# Nanobody variants against L-rhamnose mutarotase

Target, L-rhamnose mutarotase from Pseudomonadota: MTHRHCFALDLIDQSQAVEAYEAWHRPGKTPAEVITFFRNQGVEDLQIFRAGNRLFMILDLCDEVSAEDFANAGNGAGVMKAWEDKMSAYQQPIVFGSVASQTPSQSWVVMSELFNFKGHL

Starting nanobody, numbered sequentially along the chain: EVQLVESGGGLVQPGGSLRLSCVGSGRISYAYELGWYRQAPGQEPEFLARIGFLFGTYYADSVKGRFTISRDLAKSTVYLQMDYLKPEDTAVYYCNAINYQELEEAWGQGTQVTVSS

Predicted structure:
Amino acid sequence: MTHRHCFALDLIDQSQAVEAYEAWHRPGKTPAEVITFFRNQGVEDLQIFRAGNRLFMILDLCDEVSAEDFANAGNGAGVMKAWEDKMSAYQQPIVFGSVASQTPSQSWVVMSELFNFKGHL
Amino acid sequence: EVQLVESGGGLVQPGGSLRLSCVGSGRISYAYELGWYRQAPGQEPEFLARIGFLFGTYYADSVKGRFTISRDLAKSTVYLQMDYLKPEDTAVYYCNAINYQELEEAWGQGTQVTVSS
């Protein structure tokens, strides 16, 4: 049973977009209803890291909530749709050379775990 | 490799509604981005709608407000609700799934939608 999920995404590589995105994620700036939604859906912690225009998200869900449950809970939800619509203005897809899709996708990409130190203990 | 099968197409009068379904032969995990495209004869494929992991839905301007994408991961199914259909919506509709973890992209065979009086 996995508890932690990791995702990647890019920001539009312009300083204005990067700064605006960071500003929305500072304490007190993310809308309270978004924070409440996460708590109600079993989010134990959620962190977003940045290097340049690359984002890295770590999502910790409680043991009773699968990533599928969490994803389904937000499907079309008004609060999360409004937040994601706002954030999409600053985001851009990560380019993968072998997938040639032309869709305007700004979705977080689910990452595979390659190495887990605890699995070797 | 996942296989996608569309259904729900058909003949409808202008102003009518249709709901398309797309079922995956294997489990469509939450790692897939799911979308809908259409292609009319002699035209390039047109993006319509896409749904990603973190609640994001994206629509082409041509269908925003009329079409709604949704999914049911337990059934490995993605849907396209089409309302207020116009003759210009006549096309073959395709669903698409992209798994960026495995760099895998799949397309359905298409379902015909015809809007005429």

All structures and binding changes here are computational predictions, not experimental observations.

1. The first variant combined R50E, F53V and T57S in CDR2 and was more likely to bind than the starting design, by the model. Position 50 moved its hydrogen bond and packing from the target's T103 to S105. V53 gave up the phenylalanine's contact with target V110, but its backbone hydrogen-bonded to S107, while position 57 stayed peripheral. The binder's Y30 and L54 also reached target A71, so the smaller valine may have let the loops settle closer. No mutation could be credited alone, and the variant became the incumbent.

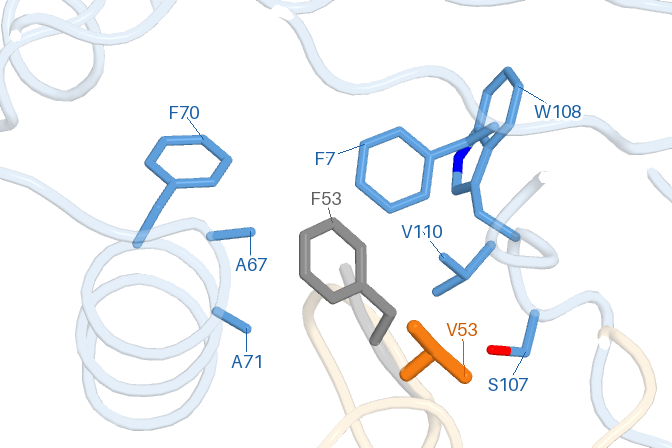
F53V near target F7, S107, W108 and V110, with the old side chain gray, the new one orange and target residues blue. Throughout, dashed lines are the polar contacts of just the one model drawn; only those that persist from model to model count as bonds in the text.

2. G52Q in CDR2 and Y100R in CDR3 together were expected to enhance affinity. Where glycine had only brushed the target's S107, Q52 rested against it and made a backbone hydrogen bond to N75. R100 kept the tyrosine's contacts with target F96 and V109 but lost V99. The binder's S57 gained a backbone hydrogen bond to target K81. Firmer anchoring of CDR2 was a plausible cause, and both mutations were carried forward.

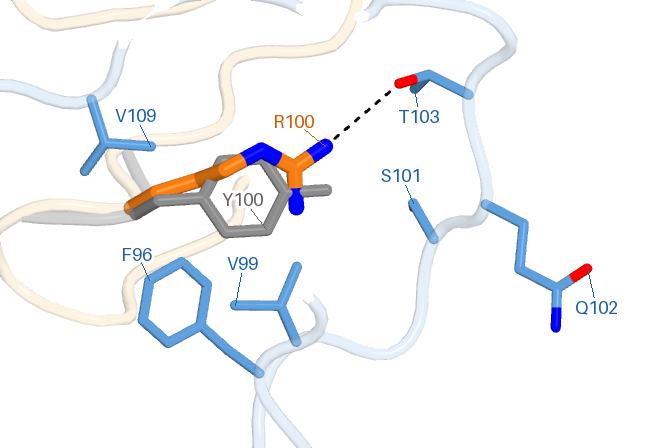
Y100R beside target F96, V99 and V109.

3. R100K, on its own, raised the predicted likelihood of binding. Lysine still lay against the target's F96 and V109 and added a hydrogen bond to the backbone of I94, while the binder's E105 picked up target V99. The site seemed to suit a long aliphatic stem with an amine at its tip to serve a backbone carbonyl. This variant became the incumbent.

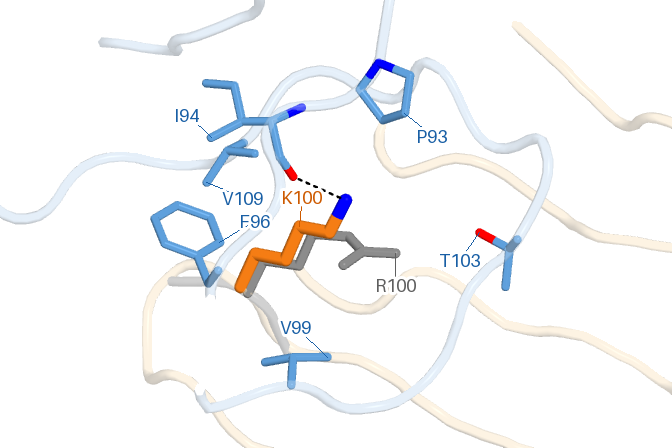
R100K with target I94, F96 and V109.

4. With G56K in CDR2, the model made the nanobody less likely to bind. Lysine preserved the backbone hydrogen bond to target N75, leaned on K81 and E84, and formed a salt bridge with D85. These added contacts did not explain the decline; the loop may have needed a backbone conformation that glycine adopts most easily. G56 stayed.

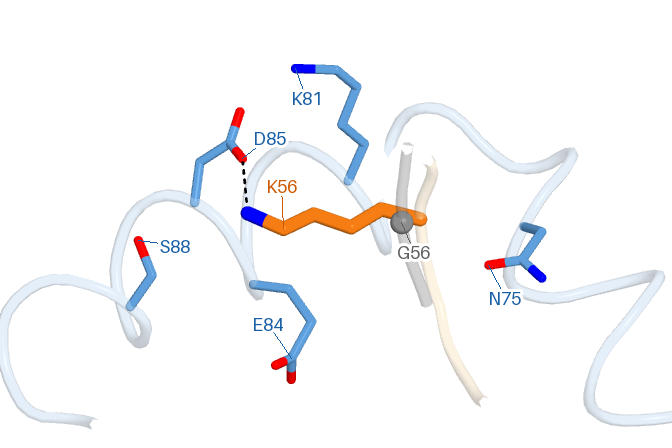
G56K near target N75, K81, E84 and D85.

5. F55H, S57I and L103I were expected to reduce affinity and were not kept. The binder's F55 had nestled among target F38, F70, M80, E84 and W108. Histidine held F70 and M80 and found new partners, but lost the others, and the backbone bonds from positions 55 and 56 to target N75 disappeared. I57 touched target G76, and I103 met F96 as leucine had. A polar ring in a largely hydrophobic pocket was the likeliest cost.

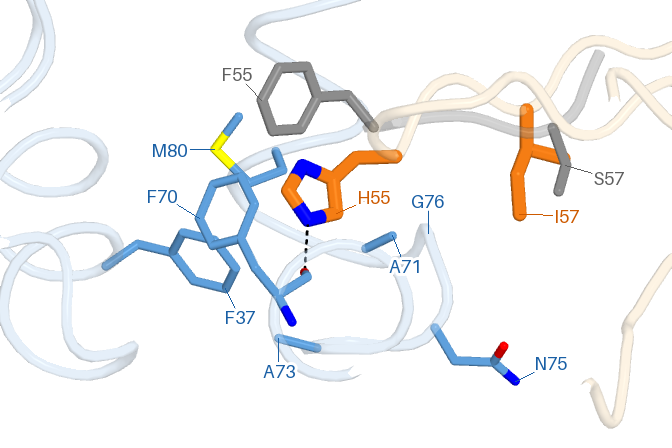
F55H and S57I among target F37, F70, G76 and M80.

6. A variant carrying F55V, G56R and S57A was far less likely to bind, by the model. Valine reached only target G74, vacating the aromatic pocket. R56 formed a salt bridge with target D85 and a hydrogen bond to S88, but neither position 55 nor 56 still bonded to N75, and A57 was marginal. Surface polar contacts apparently could not replace a buried ring, and the incumbent stood.

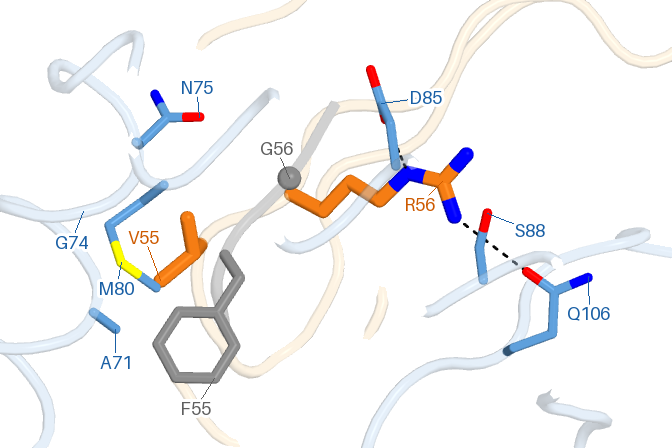
F55V and G56R near target G74, N75, D85 and S88.

7. E50H, S57D and L103H left predicted affinity about the same. H50 stayed against the target's S105 and hydrogen-bonded to it, D57 made a backbone bond to K81, and H103 took over the leucine's contact with F96. The binder's E105 lost its hold on target V99 and A100. These positions seemed tolerant, though gains and losses may have cancelled. The incumbent was retained.

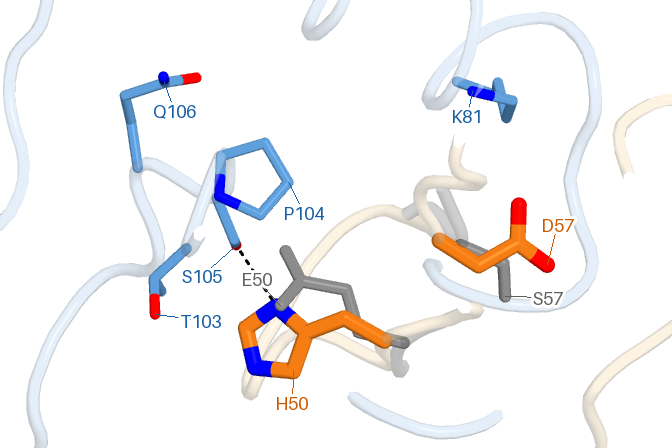
E50H and S57D with target K81 and S105.

8. Pairing V53S with F55W lowered the modelled chance of binding. Serine added hydrogen bonds to target S107 and the W108 backbone. Tryptophan hydrogen-bonded to target E84 and kept F70 and M80, but lost F38, W108 and the backbone bond to N75. The larger ring probably fitted less well, despite the extra polar contacts. Neither mutation was adopted.

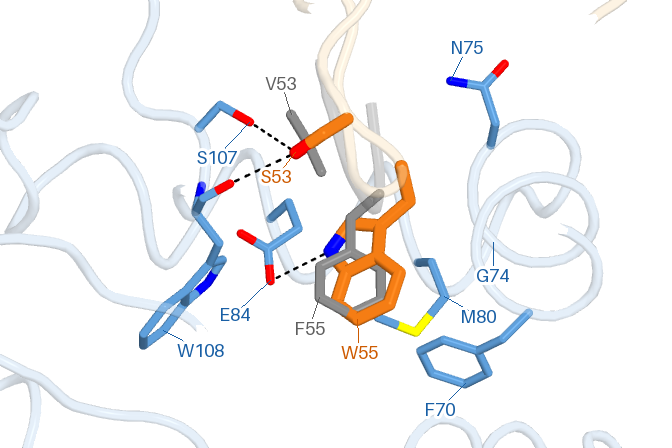
F55W and V53S near target F70, M80, E84, S107 and W108.

9. Y58L, K100E and E104I together were predicted to reduce affinity. Positions 58 and 104 had little contact with the target before or after. E100 still lay along target F96 and V109, but a carboxylate cannot donate a hydrogen bond to a carbonyl, and the link to I94 was gone. That was the most evident explanation, and the incumbent remained.

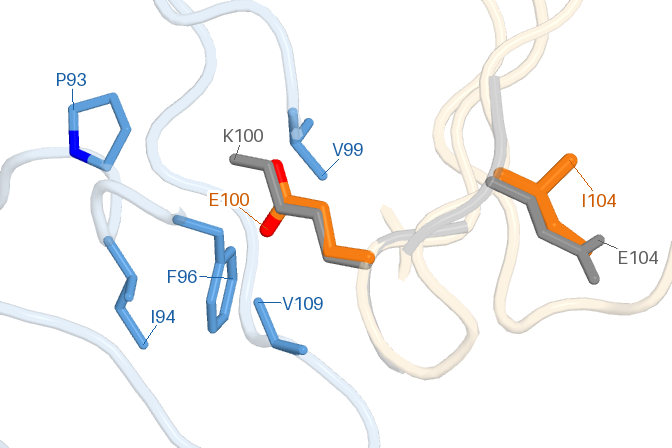
K100E and E104I near target I94, F96, V99 and V109.

10. E50R, K100Y and L103Q, the first two restoring starting residues, made binding less likely in the model. R50 left target S105 and only grazed T103, and Q103 came away from F96. Y100 spread more widely than lysine, bonding to the backbone of target T103 and S105, but missed I94. Its broader contact apparently did not offset the losses, and the variant was dropped.

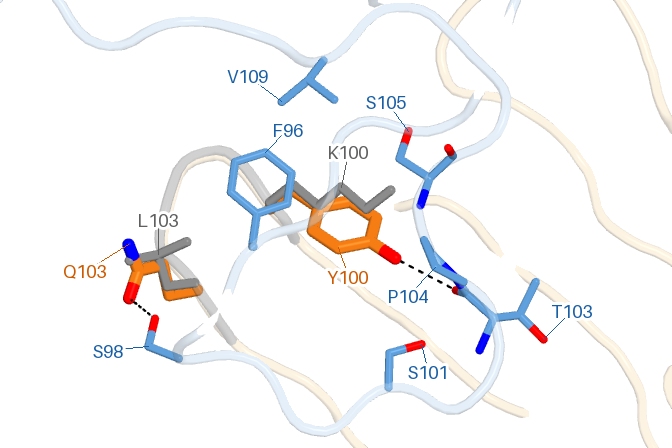
K100Y and L103Q among target F96, S98, T103, S105 and V109.

11. I51P with F55W was expected to reduce affinity sharply. Tryptophan this time reached target F38 and M57, but again lacked W108 and the N75 bond. Position 51 hardly met the target as either residue, so proline may have acted by distorting the strand leading into CDR2. Consistent with that, the binder's L54 lost target A71 and its framework R71 lost target N72. The incumbent was unchanged.

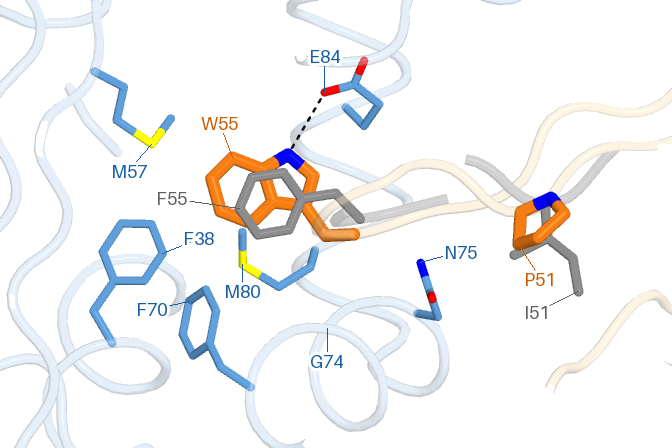
F55W and I51P with target F38, M57, F70, N75 and E84.

12. Y30D in CDR1 and Q101N in CDR3 gave a variant far less likely to bind, by the model. The tyrosine had covered target F7, A67, E68, A71 and V110; aspartate retained only E68, bonding to its backbone but bringing like charges close. N101 kept the hydrogen bond to target S112 but no longer reached V110. Both mutations uncovered hydrophobic surface, the probable cost, and were discarded.

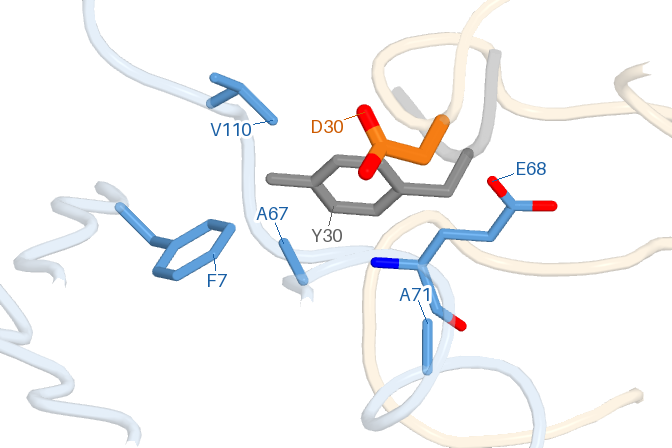
Y30D facing target F7, A67, E68, A71 and V110.

13. For L54I and E105R, the model showed essentially no change in affinity. Isoleucine maintained contact with target F7, A71 and W108, losing only F70. R105 kept target V99 and the A100 backbone bond but released S101, which the binder's I98 now touched. A similar aliphatic residue thus seemed acceptable at 54, and the acid at 105 dispensable. The incumbent stayed.

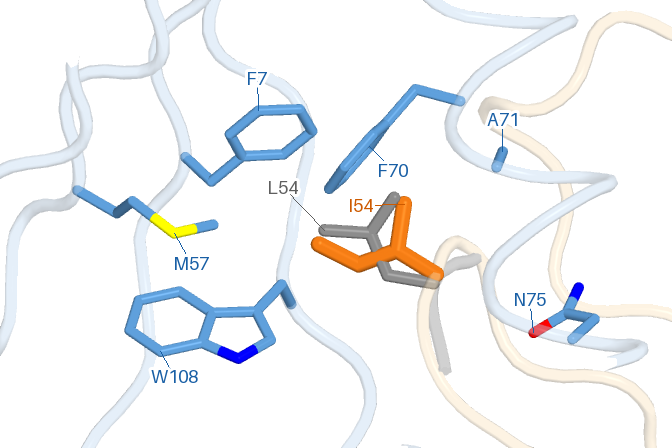
L54I among target F7, F70, A71 and W108.

14. Predicted affinity fell steeply with L54P and G56N. Proline left target F7 and F70 and merely skimmed A71 and W108, and the binder's neighbouring F55 also lost W108. N56 touched target E84 but gave up the bond to N75. Removing the leucine while restricting the backbone at both positions probably deformed the CDR2 tip. Neither was kept.

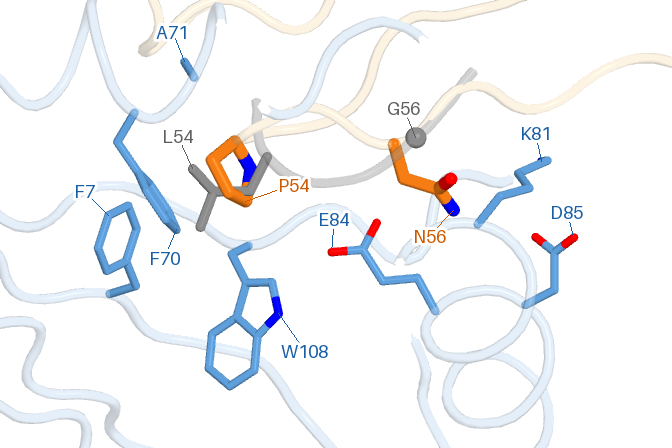
L54P and G56N near target F7, F70, A71, E84 and W108.

15. Q52N and L54Q were likewise expected to reduce affinity greatly. N52 still met target S107, but positions 52 and 56 both lost their backbone bonds to N75. Q54 touched target W108 and bonded to its backbone while abandoning F7, F70 and A71. An amide seemed a poor substitute for leucine on this nonpolar surface, and the incumbent held.

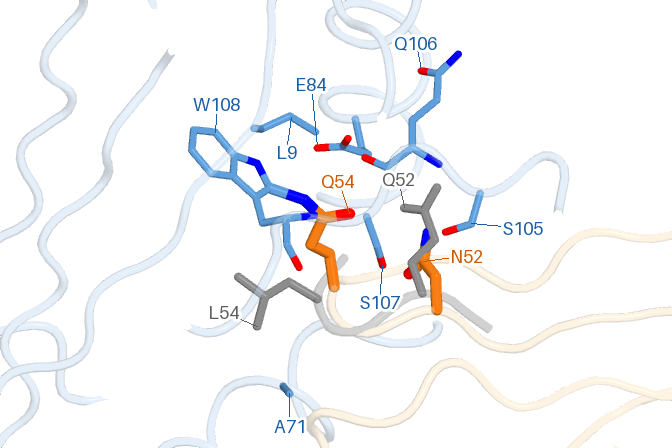
L54Q and Q52N with target A71, S107 and W108.

16. The model judged L54F with F55P far less likely to bind. F54 contacted target F70 and W108 and made backbone bonds to S107 and W108, but lost F7 and A71. P55 touched only target E84, leaving the pocket and the N75 bond behind. A ring at 54 apparently could not stand in for the one at 55, and the pair was set aside.

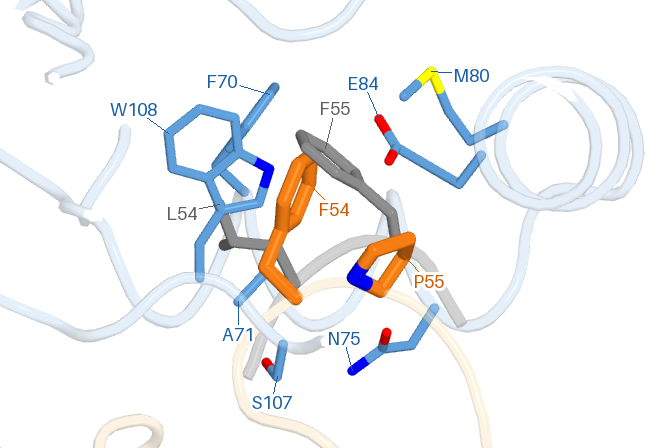
L54F and F55P near target F70, M80, E84, S107 and W108.

17. Q52G and K100Q reduced the expected affinity. Glycine preserved the backbone bond to target N75 but lost the contact with S107. Q100 stayed on target F96 and V109 without bonding to I94, perhaps being too short to reach it. Either loss could have mattered, and the incumbent kept Q52 and K100.

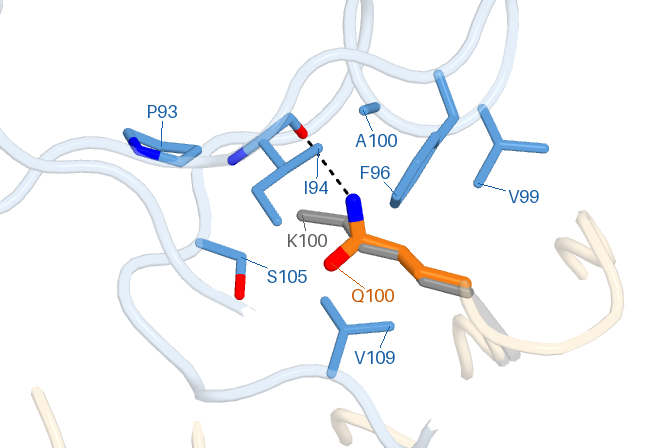
K100Q beside target I94, F96 and V109.

18. Y30L and F55L made the nanobody much less likely to bind, by the model, and were rejected. L30 retained target A67 and E68 but not F7, A71 or V110. L55 touched only target G74 and E84, out of contact with the pocket's aromatic residues and M80. Hydrophobicity alone seemed insufficient, with the reach and shape of a ring needed at one or both sites.

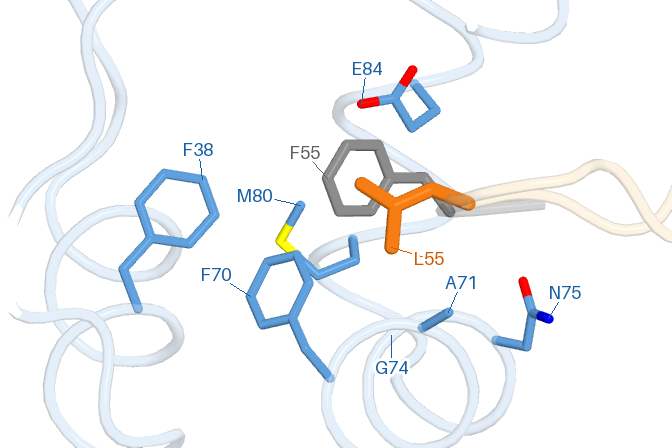
F55L near target F38, F70, G74, M80 and E84.

The best design was variant 3, carrying R50E, G52Q, F53V, T57S and Y100K. Its interface was confidently modelled, and it was predicted to be far more likely to bind than the starting nanobody.

Final sequence: EVQLVESGGGLVQPGGSLRLSCVGSGRISYAYELGWYRQAPGQEPEFLAEIQVLFGSYYADSVKGRFTISRDLAKSTVYLQMDYLKPEDTAVYYCNAINKQELEEAWGQGTQVTVSS

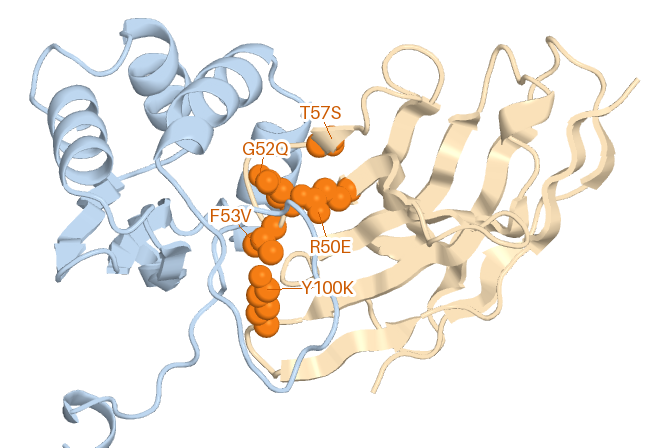
The final complex, with the target pale blue, the binder pale orange and side chains that differ from the start as orange spheres.

Against this target, the predictions favor a hydrophobic core built from the binder's Y30, L54 and F55, although these were only ever mutated in combination. They point to a large aromatic at 30, spanning target F7, A71 and V110; leucine or isoleucine at 54, against target F7 and W108; and phenylalanine at 55, among target F38, F70, M80 and W108. Glycine is preferred at 56, within a CDR2 backbone that hydrogen-bonds to target N75, and Q52 and V53 suit the neighbouring target S107. In CDR3, lysine is favored at 100, lying across target F96 and V109 and bonding to the I94 backbone. Binder positions 50, 57, 103 and 105 appear more forgiving.

The predictions argue against prolines in CDR2, polar or undersized residues in the core, tryptophan at 55, and replacing G56 to gain a salt bridge. Added polar contacts did not rescue variants that lost the core packing.